# Nanobody mutations against a bacterial virulence factor domain-containing protein

The target is a bacterial virulence factor domain-containing protein: MSEYQIMRWREIPSMVIARKGETTIKVMLESRFQEAIDEAAMRLGAIDADAYTSGWNRDPWVEADDSPDVLASRITQELEEDLSVEKLEALLNNIGEK

Starting nanobody, numbered sequentially along its chain: QVQLVESGGGLVQAGGSLRLSCAASGSGSFIFYYGWYRQAPGKQRELVAAIFIAGRQNYADSVKGRFTISRDNAKNTVYLQMNSLKPGDTAVYYCNLFFLDDDDLEDYWGQGTQVTVSS

Predicted complex (target, then binder):
């Protein structure tokens, strides 16, 4: 069984990690996700090392049957399709309205 | 296993320039944040400049327009170009990196390099 997890800054996904045995595959989402993370950090004032690092988190591992390569690619694609440019912008606007 | 190698500090006259660099040695790391901090005697460490995961930059008000942070992700290196230096810039300067090493997110600090600006 392979397994994957999503790494996020707050609720914004950035990377998918997939593994099986000693094989680990790490795939960054499209650059717009990292750009959104930078914007969120600025809006929240989370700009020093302690504040910024506290925003990073990892989802629980999820088991799946695919090989790590296939799994990382599939989950990355699903995240990118689900979080359209418009949905990601809406997420950012809600972060900044606190 | 990550080692930070800082360089570029020294003594300079007011109005002069220095360029600091900090290189992370190690393989397989994703660097999410580079930061430069400074600490003058009797004062708390303060953020000077930072670059975030997508390249957005932030600067302390006291250095805006005079200092420029930049990075070379291929070399895991961050730079601080310091122009129009003032005696108030005298401090020990520290680089800070936040990165993914294996499955852990790690926060590393350099040993610091002295910058002294004479009037």
């Amino acid at each position: 069984m392979s397994e994957y997890q999503i790494m996020r800054w707050r609720e914004i996904p950035s990377m998918v990690i997939a593994r099986k045995g000693e094989t680990t595959i790490k795939v960054m989402l499209e650059s717009r996700f990292q750009e959104a993370i930078d914007e969120a950090a600025m809006r929240l004032g989370a700009i020093d090392a302690d504040a910024y690092t506290s925003g990073w988190n990892r989802d629980p591992w999820v088991e799946a049957d695919d090989s790590p390569d296939v799994l990382a690619s599939r989950i990355t694609q699903e995240l990118e399709e689900d979080l359209s440019v418009e949905k990601l912008e809406a997420l950012l606007n809600n972060i900044g309205e606190k | 296993q990550v080692q930070l190698v800082e360089s570029g500090g020294g003594l300079v006259q007011a109005g002069g320039s220095l360029r600091l660099s900090c290189a992370a040695s190690g393989s397989g790391s994703f660097i999410f944040y580079y930061g430069w901090y400074r600490q003058a005697p009797g004062k708390q460490r303060e953020l000077v400049a930072a670059i975030f995961i997508a390249g957005r930059q932030n600067y302390a008000d006291s250095v805006k327009g005079r200092f420029t942070i930049s990075r070379d992700n291929a070399k895991n290196t961050v730079y601080l170009q310091m122009n129009s230096l003032k005696p108030g810039d005298t401090a020990v300067y520290y680089c800070n990196l936040f990165f993914l090493d294996d499955d852990d997110l790690e926060d590393y600090w350099g040993q610091g390099t002295q910058v002294t600006v004479s009037s």

All structures here are computer models, and the effects on binding are predicted from them, not measured.

## Trial 1: Ala54→His/Phe98→Tyr/Leu100→Trp

In the binder's CDR2, Ala54 sits against the target's helical Gln34, Glu35 and Asp38. In CDR3, Phe98 touches target Thr53 and Trp56, and Leu100 touches target Met7, Met15 and Lys26. The predicted effect of enlarging all three is strongly negative.

His54 packs only against target Glu35, Tyr98 trades target Trp56 for Tyr52, and Trp100 trades target Lys26 for Arg58. Crowding is a plausible cause, though no single mutation can be blamed.

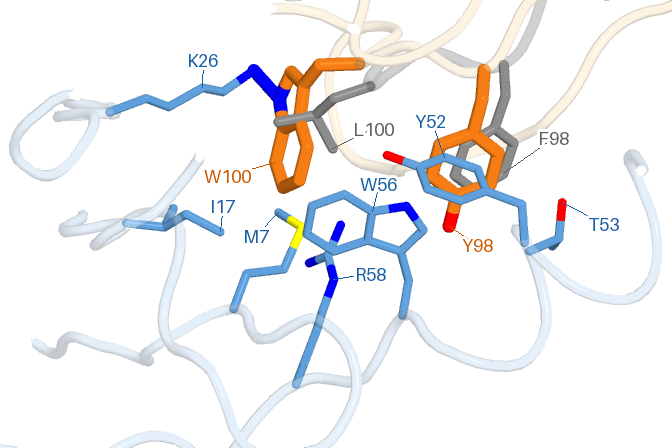
Leu100→Trp and Phe98→Tyr, with old side chains gray, new ones orange, and target residues including Met7, Tyr52 and Arg58 blue. Each close-up shows one of several predicted models, with close polar atoms joined by dashes; the text counts only contacts that most of the models share.

## Trial 2: Phe30→Gln/Phe52→Trp/Asp103→Tyr

Phe30 in CDR1 covers the target's strand residues Met15, Lys26 and Met28, while Phe52 in CDR2 meets target Asp38, Met42, Ile47 and Tyr52. The backbone of Asp103 in CDR3 hydrogen-bonds to target Arg58. Together the mutations have a large negative predicted effect.

Trp52 adds target Ala41 and Tyr103 reaches target Arg19, Thr24 and Trp61, but Gln30 leaves target Lys26. Binder Phe32 and Ile53 also lose target Met15 and Trp56, respectively, so the added bulk may disturb more useful packing nearby.

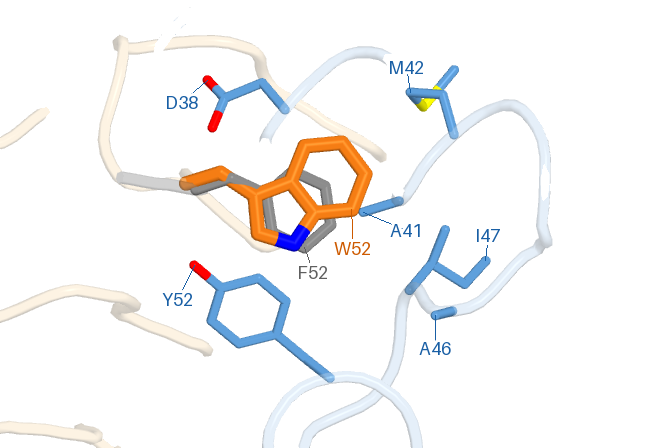
Phe52→Trp among target Asp38, Ala41, Met42, Ile47 and Tyr52.

## Trial 3: Phe30→Val/Ile53→Val/Leu105→Val

Valine replaces Phe30 on the target's strands, Ile53 of CDR2 against target Gln34, Ile37 and Trp56, and Leu105 of CDR3 against target Met7 and Trp56. The predicted effect is negative.

Val30 misses target Lys26, as does the backbone of binder Asp102, and neither Val53 nor Val105 reaches target Trp56. The shorter side chains probably leave this hydrophobic surface less well covered.

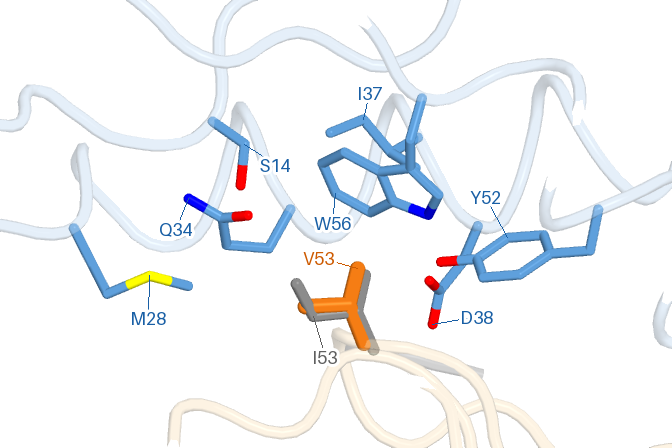
Ile53→Val near target Gln34, Ile37, Asp38 and Trp56.

## Trial 4: Phe30→Met/Asp102→Tyr/Leu105→Met

Binder Phe30 and Asp102 both engage target Lys26, by packing and by a backbone hydrogen bond, while Leu105 rests on target Met7 and Trp56. The predicted effect comes out roughly neutral.

Both links to target Lys26 disappear, and Tyr102 only grazes target Arg58. However, Met30 retains target Met15 and Met28, and Met105 keeps the leucine's partners. Methionine seems long and flexible enough to preserve the hydrophobic cover.

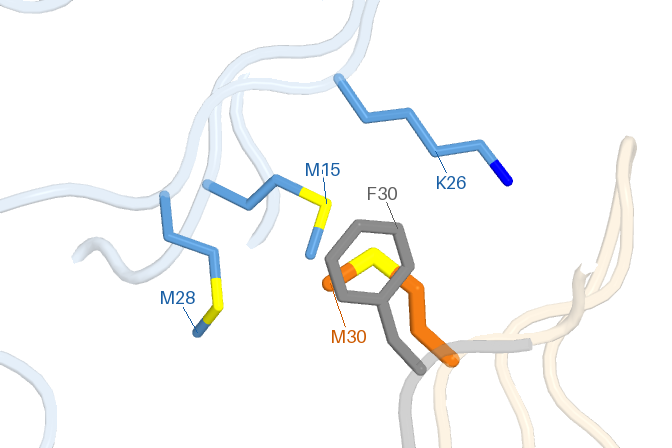
Phe30→Met over target Met15, Lys26 and Met28.

## Trial 5: Asn58→Asp

Asn58 in CDR2 leans on target Met42. Making it an aspartate leaves the prediction essentially unchanged.

Asp58 makes only glancing contact with target Ile47, and the binder's framework Leu47 loses its own contact with that residue. This part of the interface appears to contribute little.

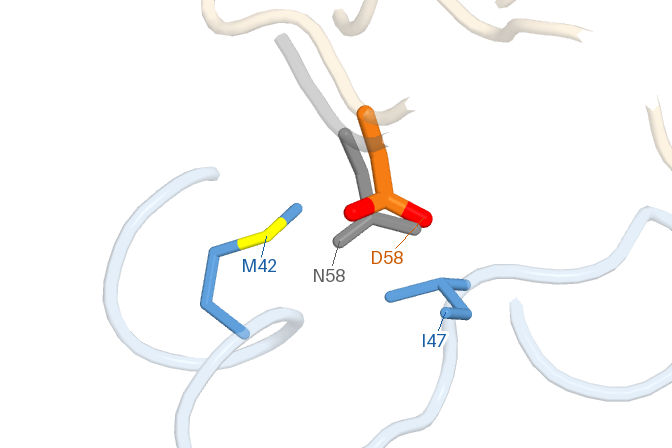
Asn58→Asp beside target Met42 and Ile47.

## Trial 6: Ile53→Val

Binder Ile53, which touches target Gln34, Ile37 and Trp56, is now shortened on its own. The predicted effect is about neutral.

Val53 gives up target Trp56 but keeps its other contacts, including the backbone hydrogen bond to target Asp38. The loss in trial 3 therefore probably comes from the other valines or from the combination.

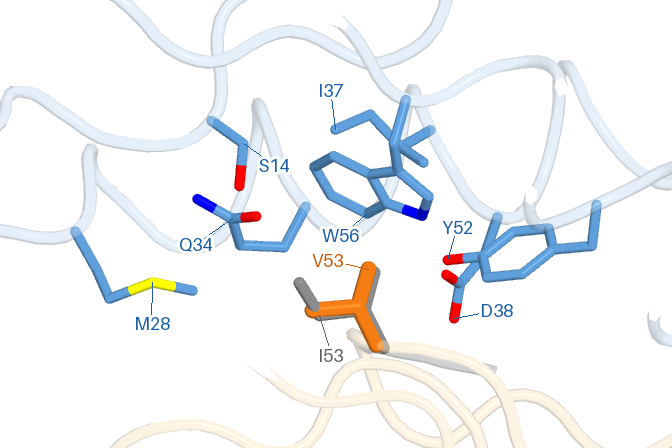
Ile53→Val with target Gln34, Ile37, Asp38 and Trp56.

## Trial 7: Leu100→Tyr

Binder Leu100 lies across the target's strands at Met7, Met15 and Lys26. A tyrosine here has no clear predicted effect.

The ring keeps target Met7 and Lys26 and exchanges Met15 for Ile17 and Arg58, while binder Asp102 loses its backbone hydrogen bond. Gains and losses may cancel. The starting design is still the running best.

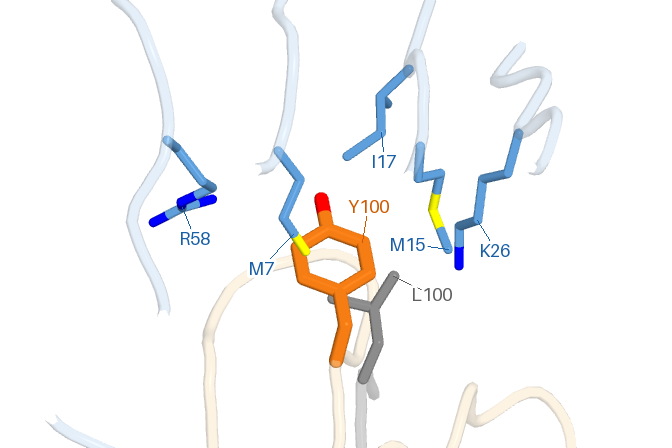
Leu100→Tyr among target Met7, Met15, Ile17, Lys26 and Arg58.

## Trial 8: Phe52→Leu

The ring of binder Phe52 sits among target Asp38, Met42, Ile47 and Tyr52. With leucine in its place, the predicted effect is positive, and this design becomes the running best.

Leu52 keeps those partners except target Ile47, which binder Asn58 picks up. A smaller, more adaptable hydrophobic side chain probably fits between the target's helices more comfortably than a rigid ring.

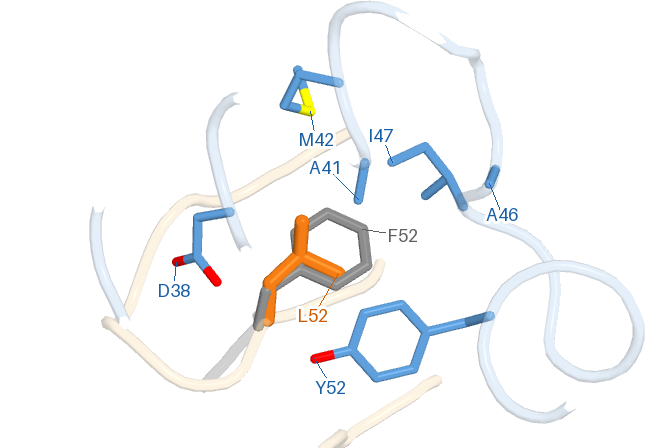
Phe52→Leu among target Asp38, Met42, Ile47 and Tyr52.

## Trial 9: Ile53→Tyr/Phe98→Asn/Asp103→Glu

With Leu52 carried forward, binder Ile53 touches target Gln34, Ile37 and Trp56, Phe98 covers target Thr53 and Trp56, and Asp103 has a backbone hydrogen bond to target Arg58. Changing all three is neutral in the prediction.

Tyr53 moves off target Ile37 and Trp56 onto Met28, and Glu103 keeps the backbone bond. Asn98 touches target Tyr52 and hydrogen-bonds to Thr53 and Trp56, which may compensate for lost hydrophobic packing.

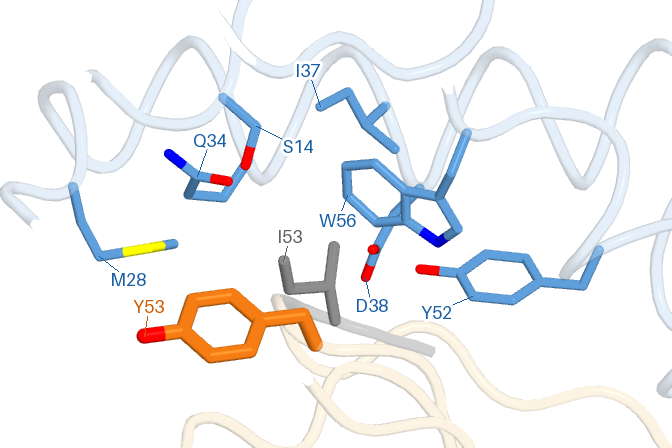
Ile53→Tyr near target Met28, Gln34, Ile37 and Trp56.

## Trial 10: Ala54→Gly

Binder Ala54 nestles against target Gln34, Glu35 and Asp38. Removing its methyl group has a negligible predicted effect.

Gly54 loses the packing but retains the backbone hydrogen bond to target Asp38, suggesting that the main chain does most of the work here.

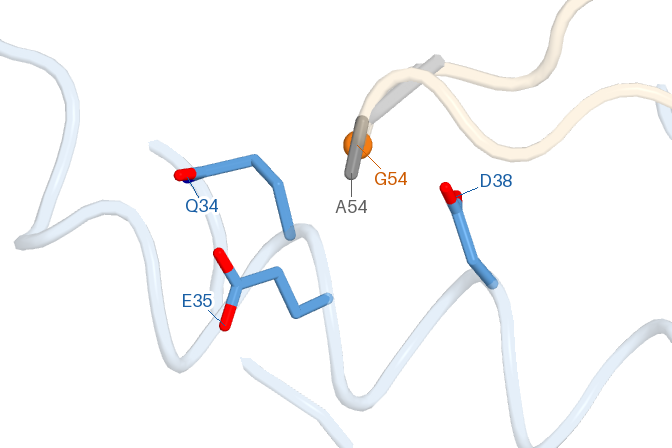
Ala54→Gly facing target Gln34, Glu35 and Asp38.

## Trial 11: Phe32→Leu

Phe32 in CDR1 occupies the hydrophobic patch formed by target Met7, Met15 and Trp56. For leucine, the predicted effect is close to neutral.

Leu32 drops target Met15 but keeps the rest of the patch and the backbone hydrogen bond to target Tyr52. Binder Asp101 gains a backbone bond to target Lys26. An aromatic ring seems unnecessary at this position.

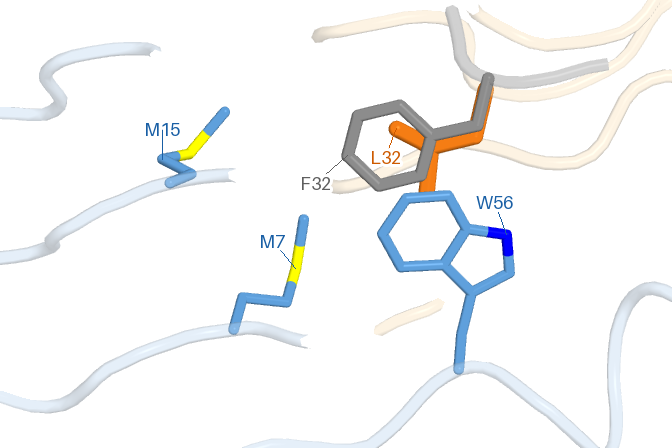
Phe32→Leu against target Met7, Met15 and Trp56.

## Trial 12: Tyr33→Arg/Phe98→Leu/Asp107→Thr

Tyr33 in CDR1 hydrogen-bonds to the backbone of target Ile47 and lies against target Ala49 and Tyr52. In CDR3, Phe98 touches target Thr53 and Trp56, and Asp107 also touches that threonine. The predicted effect is positive, and all three mutations join Leu52 in the running best.

Arg33 reproduces the tyrosine's contacts, Leu98 rests on target Tyr52 and Thr53, and Thr107 hydrogen-bonds to target Thr53. The binder's framework Tyr37 gains a hydrogen bond to target Asp48, although Leu52 loses target Met42 and Phe32 loses its backbone bond.

Charge may contribute: Asp107 lies near target Asp50 in the starting design, so removing an acid and adding an arginine should suit this acidic region. The trial does not separate the three contributions.

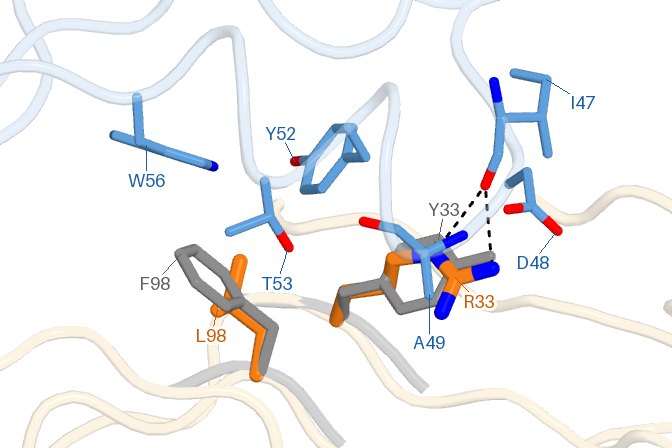
Tyr33→Arg and Phe98→Leu beside target Ile47, Asp48, Ala49, Tyr52 and Thr53.

## Trial 13: Ala54→Asn

In the new running best, Ala54 still sits against target Gln34, Glu35 and Asp38. Asparagine has a negative predicted effect.

Asn54 keeps the backbone hydrogen bond to target Asp38 but no longer packs against it. Glycine loses that packing without penalty, so the likelier problem is accommodating a larger, polar group so close to the helix.

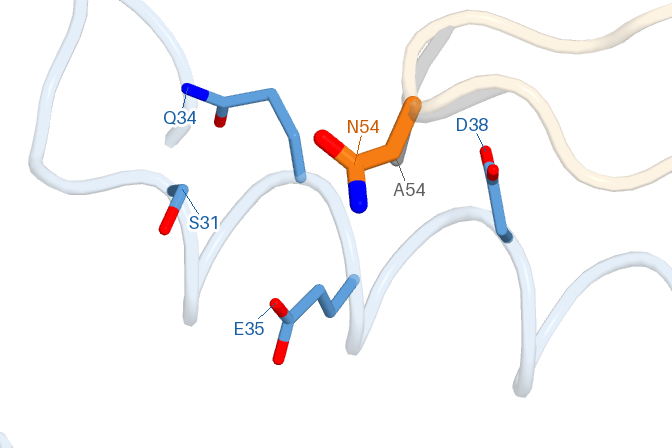
Ala54→Asn near target Ser31, Gln34, Glu35 and Asp38.

## Trial 14: Ala54→Gly

Binder Ala54, packed against the same target helix, again loses its methyl group, now with the mutations from trial 12 present. The prediction hardly moves.

Gly54 holds the backbone bond to target Asp38, while binder Leu105 slips off target Met7. Set beside asparagine, this suggests that position 54 mainly needs to be small.

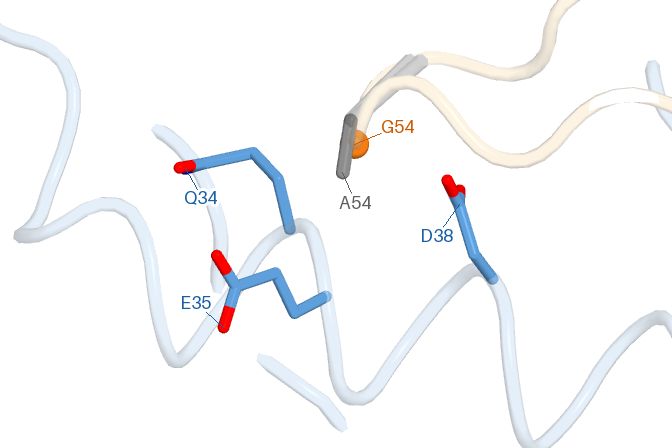
Ala54→Gly alongside target Gln34, Glu35 and Asp38.

## Trial 15: Phe30→Tyr

Binder Phe30, spread over target Met15, Lys26 and Met28, gains a hydroxyl group. The predicted effect is essentially neutral.

Tyr30 touches the same residues and forms no new hydrogen bond to the target, so the ring presumably supplies the useful contact.

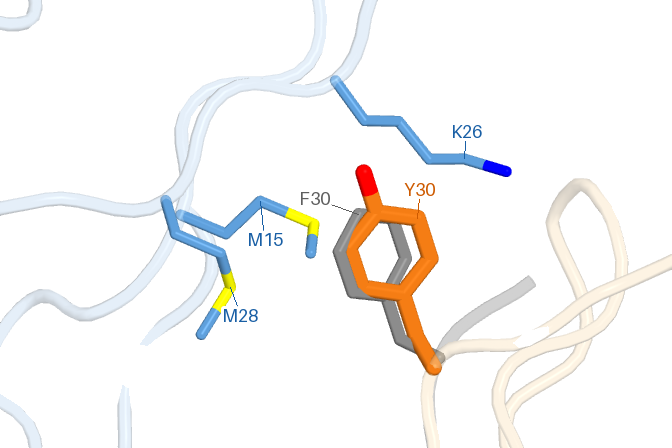
Phe30→Tyr over target Met15, Lys26 and Met28.

## Trial 16: Leu52→Arg/Asn96→Lys/Leu105→Val

Binder Leu52 contacts target Asp38 and Tyr52, Asn96 in CDR3 just brushes target Ala49, and Leu105 covers target Met7 and Trp56. This combination is strongly negative in the prediction.

Arg52 touches target Ile47 and Tyr52 without forming a salt bridge to Asp38. Lys96 remains marginal, and Val105 loses target Trp56. Binder Tyr37 also loses its hydrogen bonds to target Asp48 and Ala49. The long, charged side chains may disrupt the local fit despite the nearby acids, though the valine could share the blame.

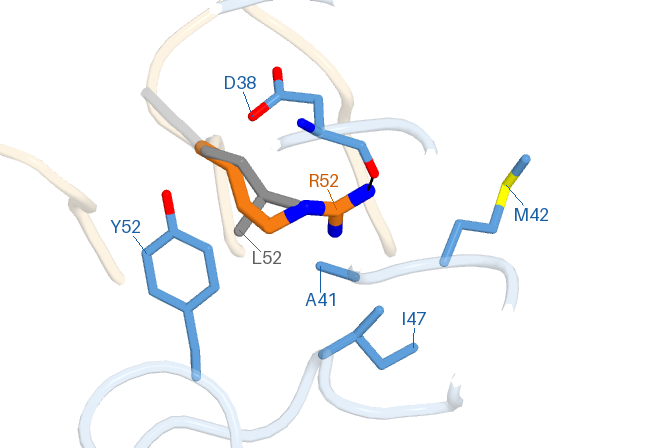
Leu52→Arg among target Asp38, Met42, Ile47 and Tyr52.

## Trial 17: Ser29→Glu/Phe32→Leu/Ala54→Gly

Ser29 in CDR1 scarcely reaches target Lys26, Phe32 covers target Met7, Met15 and Trp56, and Ala54 rests on target Gln34, Glu35 and Asp38. The net predicted effect is about neutral.

Glu29 forms a salt bridge with target Lys26, but Leu32 keeps only target Trp56, Gly54 keeps only its backbone bond, and binder Thr107 loses its hydrogen bond. The salt bridge may offset these losses or simply be worth little.

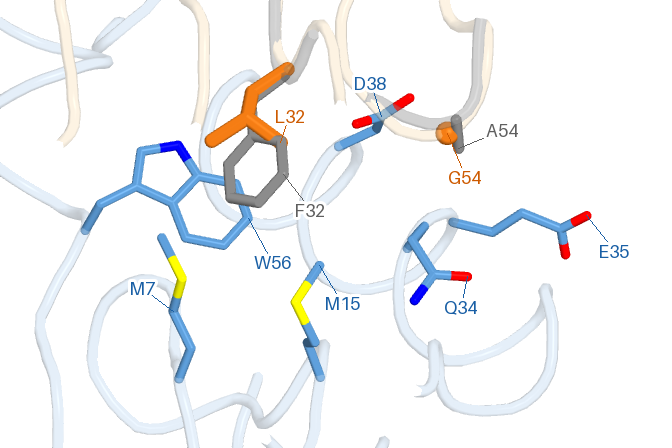
Phe32→Leu and Ala54→Gly with target Met7, Met15, Asp38 and Trp56.

## Trial 18: Ile53→Leu/Ala54→Asn/Asn96→Tyr

Binder Ile53 packs against target Met28, Gln34, Ile37 and Trp56 and, like Ala54, makes a backbone hydrogen bond to target Asp38. Binder Asn96 skims target Ala49. A large negative predicted effect follows.

The nanobody shifts on the target. Leu53 retains only target Met28, Asn54 has no stable contact, and Tyr96 meets target Tyr52. Binder Arg33 leaves target Ile47 for Gln34 and Asp38. Its new salt bridge apparently cannot replace the lost CDR2 anchoring. Asn54 is unfavorable alone, but that need not explain the whole shift.

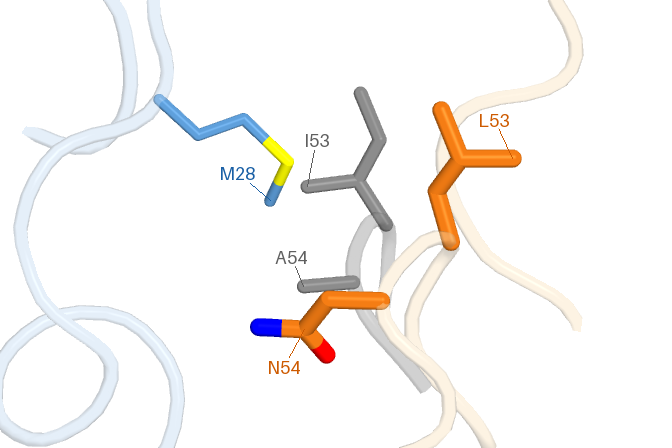
Ile53→Leu and Ala54→Asn near target Met28, with the old binder overlaid on the new pose.

## Trial 19: Phe30→Tyr/Ala54→Gly/Asp102→Gly

Binder Phe30 lies on target Met15, Lys26 and Met28, Ala54 sits against the target helix at Asp38, and Asp102 has a backbone hydrogen bond to target Lys26. The mutations have no appreciable predicted effect.

Tyr30 preserves the ring contacts and both glycines preserve the backbone bonds, although binder Leu105 loses target Met7. The side chain of Asp102 appears dispensable.

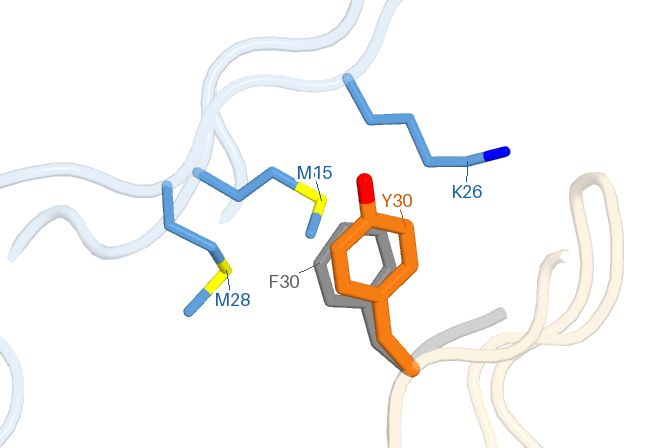
Phe30→Tyr beside target Met15, Lys26 and Met28.

## Final design: Tyr33→Arg/Phe52→Leu/Phe98→Leu/Asp107→Thr

The best design overall comes from trial 12. Relative to the start, the predicted effect of its four mutations is strongly positive, and its interface is modelled with confidence.

Final sequence: QVQLVESGGGLVQAGGSLRLSCAASGSGSFIFRYGWYRQAPGKQRELVAAILIAGRQNYADSVKGRFTISRDNAKNTVYLQMNSLKPGDTAVYYCNLLFLDDDDLETYWGQGTQVTVSS

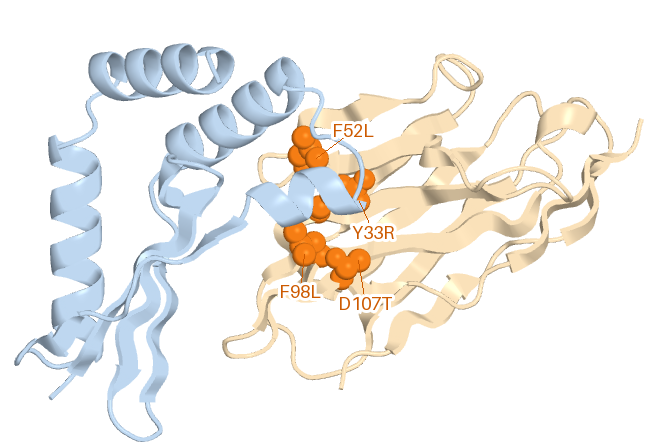
The final complex, with the target pale blue, the binder pale orange and side chains that differ from the start as orange spheres.

## What this target wants from a binder

The predictions favor a CDR2 that lies close against the target's helix, with the backbone of binder residues 53 to 56 hydrogen-bonded to target Asp38 and binder Arg56 paired with target Glu39. Leucine at binder position 52 is the only improvement traced to a single mutation. Position 53 accepts isoleucine or valine, and position 54 does best as alanine or glycine.

Over target Met7, Met15, Met28 and Trp56, the models favor medium to large hydrophobic side chains at binder positions 30, 32, 100 and 105, with some freedom in shape. Along target Ile47 to Thr53, they prefer binder Arg33, Leu98 and Thr107 as a set, supported by hydrogen bonds from framework Tyr37.

The predictions argue against enlarging binder position 54. Tryptophan or arginine at 52, bulky residues at 96 and valine at 105 also look risky, although they are tested only in combinations. Extra contacts and salt bridges do not reliably improve predicted binding, so the favored designs first preserve the CDR2 backbone fit and the hydrophobic cover.